# Editing a nanobody against a cytoplasmic protein from Elusimicrobiota

The target is a cytoplasmic protein, or possibly one domain of it, from an unclassified Elusimicrobiota bacterium.

Target sequence: MNKKLLFMIFTDEACKQNHAFMYALECHKKGNKVRIILEGPAAACLNRLPEDGKFSGLFKLAKKNGLIEGVCKTAAGGCSTNKKARNVARMTEAEGLELISDLNGHAGIGRFIKNGYQVLVF

Starting binder, a 125-residue nanobody: QVQLVESGGGLVQAGGSLRLSCAASGRTFSINTVGWFRQAPGKEREFVAAILLEFDITYYADSVKGRFTISRDNAKNTVYLQMNSLKPEDTAVYYCAAEVNFGSSFTKPEEYDYWGQGTQVTVSS

Folding the sequences together gives this model.
């Protein structure tokens, strides 16, 4: 199966984040082109990396396979004085991931739709 | 319906090694995660190691990291815990557990649906 799939993850629910990463990894393993964007409250999932081995393992495997397109720059704390939000931007850079801002500070999906990606929203 | 049977426990001197086995039978294709837990007398059950089978993602408690290795043999439906550089504080009953339903964590016993009966590991000083 040679589909192109964009996983847009908005949810802050840990179980749904785990499922979204599991589905992305499954689709990749089956030969599809897969990209993941972390948006909205889901940008804070980076805070789970030190303390949640299941999520950390899924995240690191997805990153190793080049699936993580990046994190929305605005969601990572561009519009917040919250120290927790500012840590997400630093953690994104520490993980070597892009802070995406191609839609007026947000992560756009138009370039994926134009290139034939199906979009799955979580 | 999953059954788990642990084996490989015993008495070993400090610095020694043991390999525990967790043999699964029944609907083994439904298992997402196999975890190892241990319980010493007078203490709460604690997480040791886990493996998410689909992707071979492993996770270890800090107290065993670098000394213990979890692995699997799909042909035999068996998960192993190789325990090296054993210490007296590793003395416990070791349990394997299987997660069939999706859970959010490797380390929470309540997220594991099936449990073995345990195997004793005793590390003498």
């Amino acid at each position: 199966m040679n589909k192109k799939l964009l996983f847009m993850i908005f949810t802050d629910e840990a179980c749904k984040q785990n499922h979204a990463f599991m589905y992305a990894l499954e689709c990749h393993k089956k030969g599809n082109k897969v990209r993941i964007i972390l948006e909205g409250p889901a940008a804070a999932c980076l805070n789970r990396l030190p303390e949640d081995g299941k999520f950390s393992g899924l995240f690191k495997l997805a990153k190793k396979n080049g699936l993580i397109e990046g994190v929305c720059k605005t969601a990572a704390g561009g519009c917040s004085t919250n120290k927790k939000a500012r840590n997400v931007a630093r953690m994104t850079e520490a993980e070597g991931l892009e802070l995406i801002s191609d839609l007026n500070g947000h992560a756009g999906i138009g370039r994926f739709i134009k290139n034939g990606y199906q979009v799955l929203v979580f | 319906q999953v059954q788990l049977v642990e084996s490989g426990g015993g008495l070993v001197q400090a610095g020694g090694s043991l390999r525990l086995s967790c043999a699964a039978s029944g609907r083994t294709f439904s298992i997402n995660t196999v975890g190892w837990f241990r319980q010493a007398p007078g203490k709460e059950r604690e997480f040791v190691a886990a493996i998410l089978l689909e992707f071979d993602i492993t996770y270890y408690a800090d107290s065993v990291k670098g000394r213990f290795t979890i692995s699997r043999d799909n042909a035999k439906n068996t998960v192993y815990l190789q325990m090296n550089s054993l210490k007296p504080e590793d003395t416990a009953v070791y349990y394997c557990a299987a997660e069939v339903n999706f859970g959010s964590s490797f380390t929470k016993p309540e997220e594991y649906d099936y449990w073995g009966q345990g195997t004793q590991v005793t590390v003498s000083s």

The target's site is mostly helical. One stretch supplies Asn18, His19, Met22, Leu25 and Lys29. Another runs from Arg48 through an acidic loop, Glu51 and Asp52, into a helix bearing Gly53, Lys54, Gly57, Leu58 and Leu61. The nanobody meets this surface with its CDR2 and CDR3 loops. Numbering is sequential along each chain and follows no antibody scheme.

Every structure and effect described here comes from computer prediction, not measurement. Each mutant is built on and compared with the working design, meaning the best nanobody so far.

1. Phe102Val shrinks a CDR3 side chain that rests on the target's His19 and Met22. This variant's predicted engagement with the target intensifies, and it becomes the working design. Valine keeps both contacts and adds target Asn18, although binder Gly103 loses a backbone hydrogen bond to target Lys54. A compact, branched side chain may fit this helix better than a ring.

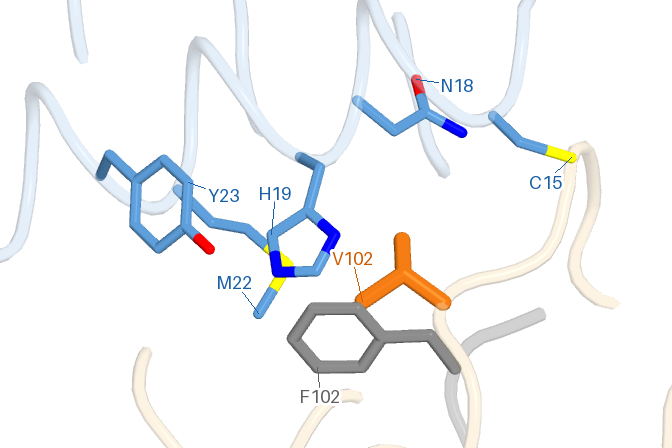
Phe102Val beside target Asn18, His19 and Met22, with the old side chain gray, the new one orange and target residues blue. Dashes in these pictures mark polar contacts in a single prediction; the text counts only contacts that most of the models share.

2. Ser105Arg replaces a CDR3 serine whose backbone hydrogen-bonds to target Lys54. Predicted binding is greatly diminished, and serine stays. The mutant has no reliable modelled placement on the target, so there are no contacts to explain the loss. The loop, as it stands, may not accommodate so long a side chain.

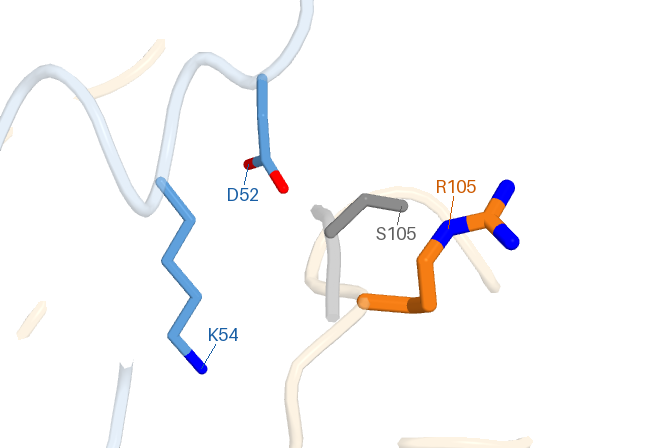
Ser105Arg with target Asp52 and Lys54.

3. Thr107Ser removes a methyl group from a CDR3 residue with no consistent target contact. The result is probably indistinguishable from the working design in predicted binding, and the edit is set aside. Serine finds no lasting partner either, which may be why little changes.

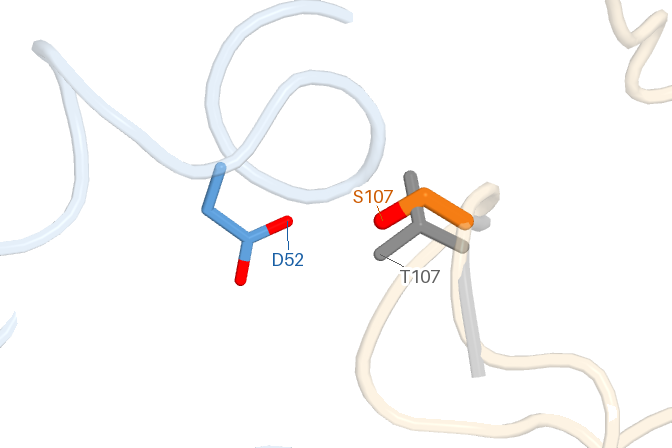
Thr107Ser with target Asp52.

4. Phe106Leu exchanges the CDR3 ring lying against target Gly53 and Lys54 for a branched aliphatic group. Modelled engagement fades sharply, so phenylalanine remains. No dependable complex emerges. Glycine leaves the target's backbone exposed, and a flat ring plausibly covers that patch in a way leucine cannot.

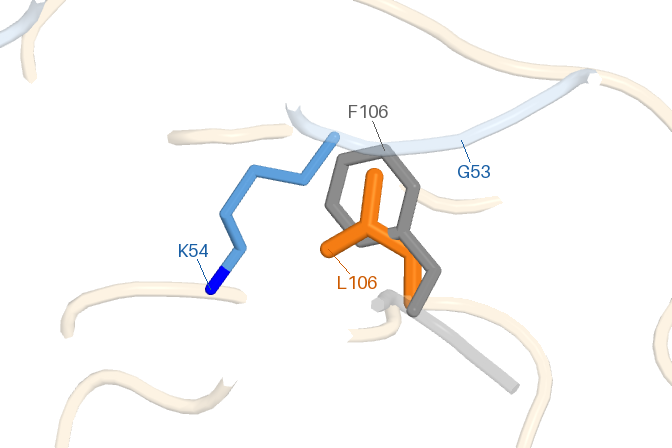
Phe106Leu with target Gly53 and Lys54.

5. Tyr59Arg puts a positive charge in CDR2, where tyrosine touches target Gly53. Predicted binding is diminished, and the edit is dropped. Arginine lies against target Asp52, forming a salt bridge and a hydrogen bond to its backbone. Binder Thr33 and Ile57 also gain contacts, but binder Ser104 loses its backbone hydrogen bond to target Asn18. The long side chain may shift the nanobody at a cost that the new charge pair cannot repay.

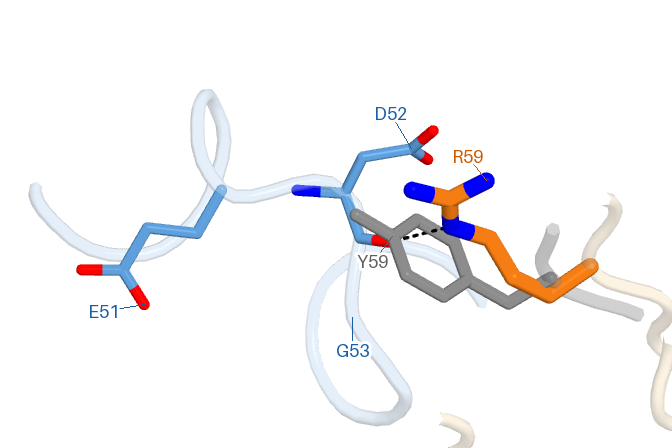
Tyr59Arg with target Glu51, Asp52 and Gly53.

6. Gly103Val adds a side chain to a CDR3 residue whose backbone hydrogen-bonds to target Asn18. The mutant is predicted to bind more loosely than the working design, which keeps glycine. Valine retains that bond, adds one to target His19 and touches His19, Met22 and Lys54, while neighboring binder Ser104 loses its own bond to Asn18. Valine restricts backbone angles, so it may distort a turn that glycine makes easily.

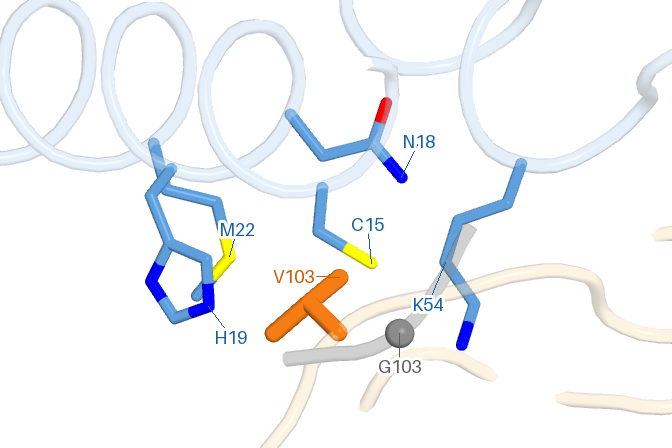
Gly103Val with target Asn18, His19, Met22 and Lys54.

7. Ser104Tyr+Ser105Asp changes adjacent CDR3 serines whose backbones hydrogen-bond to target Asn18 and Lys54, respectively. Expected engagement falls steeply, and neither edit is kept. The nanobody's position becomes uncertain. Bulk at 104 or a negative charge near the target's acidic loop could be responsible, but this mutant cannot separate them.

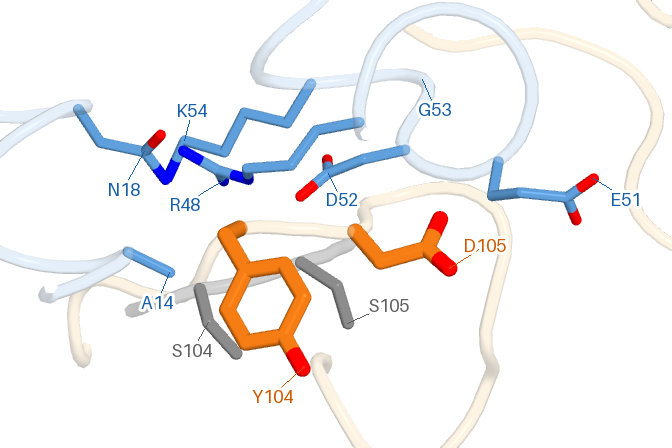
Ser104Tyr+Ser105Asp with target Asn18, Arg48, Glu51, Asp52 and Lys54.

8. Val102Leu lengthens the CDR3 side chain nestled against target Asn18, His19 and Met22. Computed binding is reduced, so valine stays. Leucine touches the same residues and reaches target Lys54 too. As with phenylalanine, the extra size may keep the loop from seating well, even though it reaches more of the target.

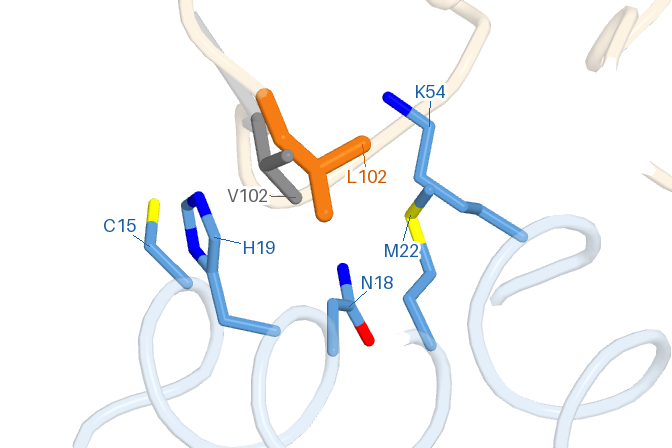
Val102Leu with target Asn18, His19, Met22 and Lys54.

9. Tyr59Asp swaps the CDR2 ring on target Gly53 for a short acid. The prediction is tighter binding, and this mutant becomes the working design. Aspartate still simply touches Gly53, so the contacts do not explain the gain. Given the arginine result, a short side chain may fit more comfortably here.

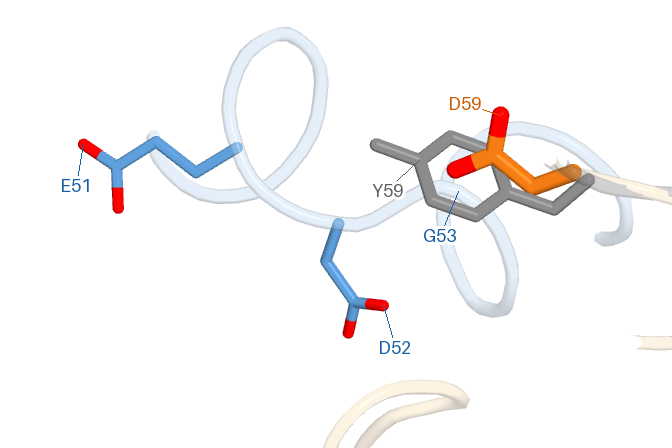
Tyr59Asp with target Glu51, Asp52 and Gly53.

10. Phe106Gln substitutes a flexible amide for the CDR3 ring covering target Gly53 and Lys54. Predicted engagement weakens drastically, and the edit is discarded. As with leucine, no trustworthy bound arrangement appears. Losses with both a greasy and a polar replacement suggest that the ring's shape matters.

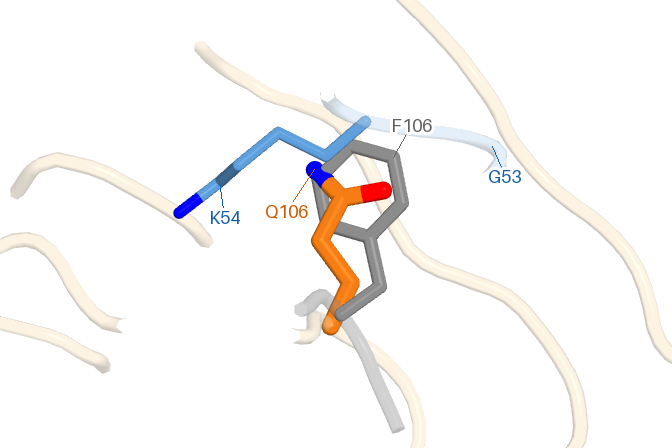
Phe106Gln with target Gly53 and Lys54.

11. Ser105Arg+Thr107Ser edits CDR3 where Ser105 now only grazes target Asn18, Asp52 and Lys54, and Thr107 has no regular partner. Predicted binding is enhanced, and both edits enter the working design. Arg105 lies along target Glu51 and Asp52, making a salt bridge with Glu51. Ser107 hydrogen-bonds to Asp52 through backbone and side chain, and the backbone of binder Phe106 joins in. Binder Asp59 gains a hydrogen bond to the backbone of target Gly53, though it sits close to the like-charged Asp52. Neither edit helped alone, so the slimmer residue at 107 may let the loop settle with arginine in place. However, the single edits were tried before Asp59 arrived, and it may also contribute.

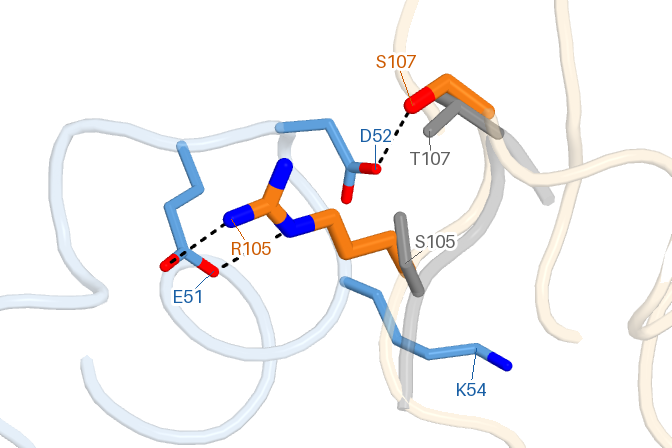
Ser105Arg+Thr107Ser with target Glu51, Asp52 and Lys54.

12. Phe106Tyr adds a hydroxyl to the CDR3 residue that covers target Asp52, Gly53 and Lys54 and bonds to Asp52 through its backbone. Binding is expected to be looser, and phenylalanine is retained. Tyrosine stays on Gly53 and Lys54 but lets go of Asp52, as does the side chain of binder Ser107. The ring seems to preserve the docking, while the hydroxyl may nudge CDR3 away from the acidic loop.

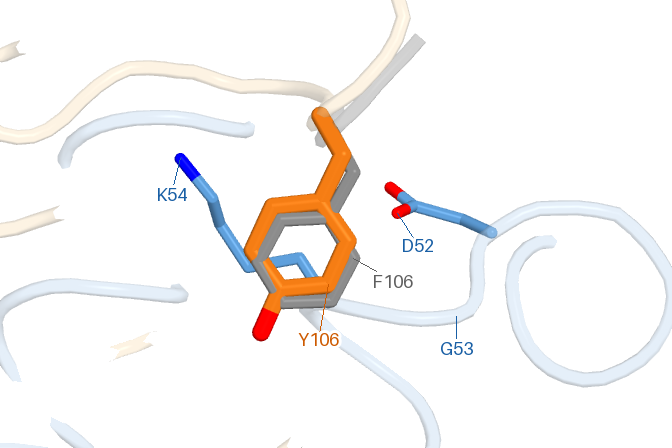
Phe106Tyr with target Asp52, Gly53 and Lys54.

13. Glu111Phe replaces a CDR3 acid that just brushes target Cys15. The variant's modelled engagement fades, so glutamate stays. Phenylalanine makes no more of Cys15. Binder Glu54 and Ser104 pick up contacts, but target Asp52 loses its hydrogen bonds with binder Ser107 and its packing with Phe106. Position 111 may therefore act indirectly, by supporting the shape of CDR3.

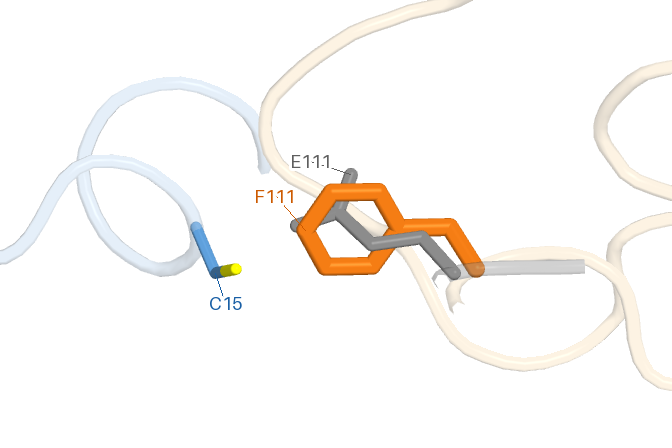
Glu111Phe with target Cys15.

14. Val102Phe restores the original CDR3 ring where valine touches target Asn18, His19 and Met22. Predicted binding is diminished, and valine is kept. The ring contacts His19 and Met22 but misses Asn18, while binder Leu52 and Arg105 lose their packing against target Lys54 and Glu51, respectively. The apparent preference for a compact residue survives the intervening edits.

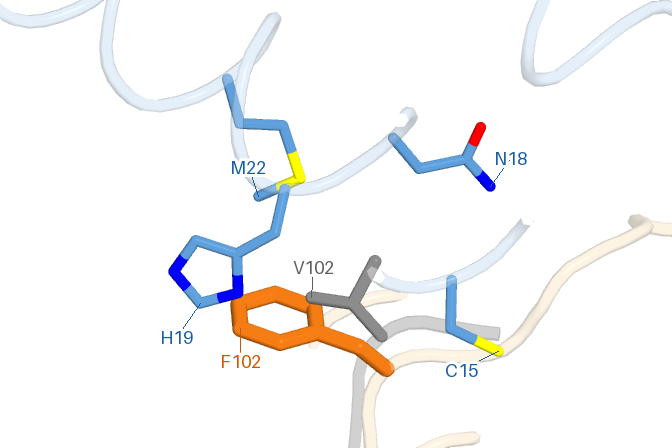
Val102Phe with target Asn18, His19 and Met22.

15. Asp59Trp brings a large ring to CDR2, where aspartate touches target Gly53, hydrogen-bonds to its backbone and sits near target Asp52. The mutant is predicted to bind far more loosely and is dropped. Tryptophan removes the like-charge pairing and still touches Gly53, but without the hydrogen bond. Binder Leu52, Ser104 and Arg105 also lose contacts with target Lys54, Arg48 and Glu51, respectively. Bulk here probably unsettles both loops.

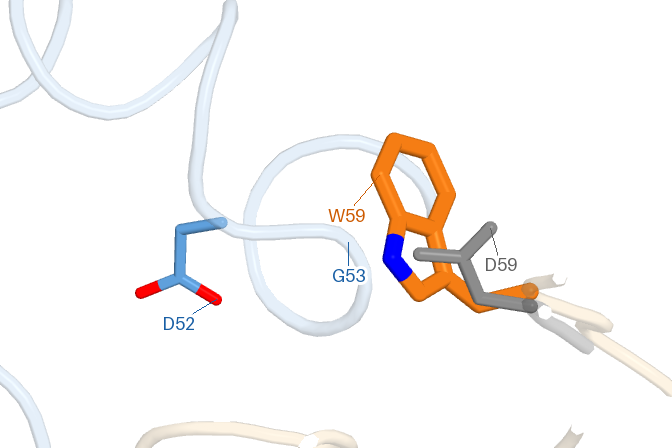
Asp59Trp with target Asp52 and Gly53.

16. Glu54Asp shortens the CDR2 acid that forms a salt bridge with target Lys29. Predicted engagement remains about steady, and the working design keeps glutamate. Aspartate only skims target Met22 and Lys29. The lost bridge seems to be worth little, as is common for charge pairs exposed to water.

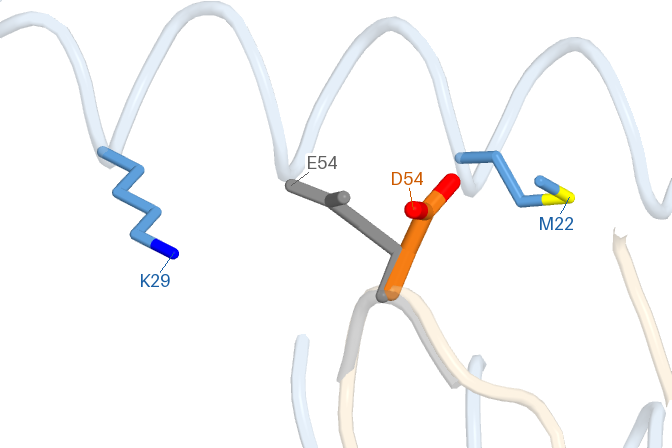
Glu54Asp with target Met22 and Lys29.

17. Leu52Tyr enlarges a CDR2 side chain tucked among target Met22, Lys54 and Leu58. Computed binding is severely diminished, so leucine stays. Tyrosine touches only Met22, binder Phe55 loses its own contact with that methionine, and the side chain of binder Ser107 releases target Asp52. This largely nonpolar space is probably too tight for a ring with a polar tip.

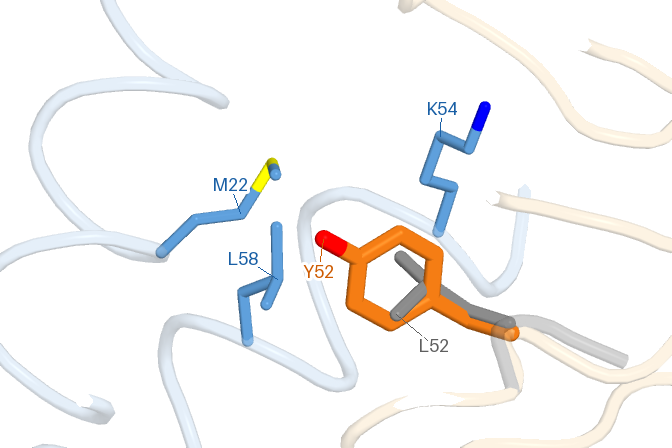
Leu52Tyr with target Met22, Lys54 and Leu58.

18. Arg105Tyr replaces the CDR3 arginine that lies along target Glu51 and Asp52 and pairs with the charge of Glu51. The prediction is looser binding, and arginine is retained. Tyrosine touches only Asp52, and binder Leu52 and Phe106 lose some packing. In this version of the loop, a long, positive side chain appears to suit the acidic patch better than a neutral ring.

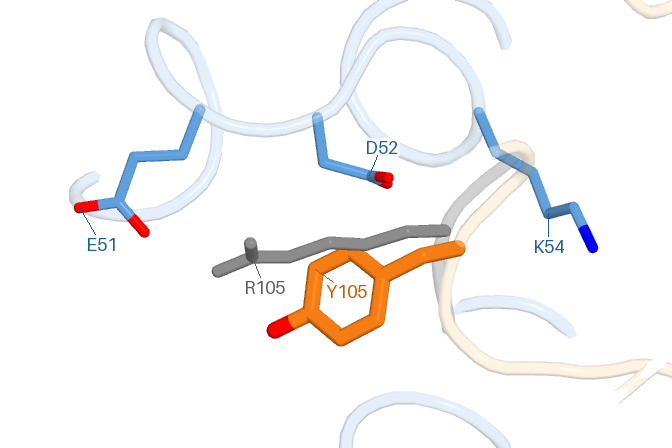
Arg105Tyr with target Glu51, Asp52 and Lys54.

The best design overall is mutant 11, which carries Tyr59Asp+Phe102Val+Ser105Arg+Thr107Ser. Its predicted binding is far better than the starting nanobody's, and its interface is modelled with confidence.

Final sequence: QVQLVESGGGLVQAGGSLRLSCAASGRTFSINTVGWFRQAPGKEREFVAAILLEFDITDYADSVKGRFTISRDNAKNTVYLQMNSLKPEDTAVYYCAAEVNVGSRFSKPEEYDYWGQGTQVTVSS

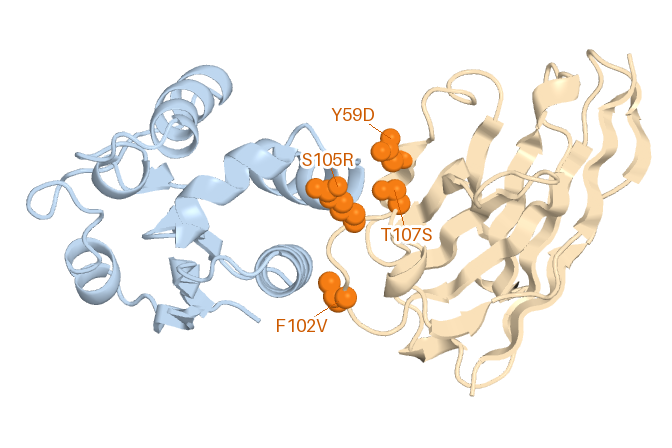
The final complex, with the target pale blue, the binder pale orange and the side chains that differ from the start as orange spheres.

The predictions favor a binder that covers the target's Met22, Leu25, Leu58 and Leu61 with nonpolar CDR2 side chains. Binder Leu52, Phe55 and Ile57 do this, although only Leu52 was varied. Binder position 59 does best with a short aspartate beside target Gly53. The salt bridge from binder Glu54 to target Lys29 looks dispensable, while the one from binder Glu99 to target Lys54 is untested.

In CDR3, the predictions favor compact valine at 102 against target Asn18, His19 and Met22, followed by Gly103 and Ser104, whose backbones hydrogen-bond to the target. They call for phenylalanine at 106 over target Gly53 and Lys54. Binder Arg105 and Ser107 engage the target's Glu51 and Asp52, with a benefit seen only together and alongside binder Asp59. The changes to avoid are extra bulk at binder positions 52, 59, 102 and 103, removing or hydroxylating the ring at 106, and phenylalanine in place of Glu111. Against this target, side chains that preserve the fit of both loops are predicted to do better than ones that simply touch more.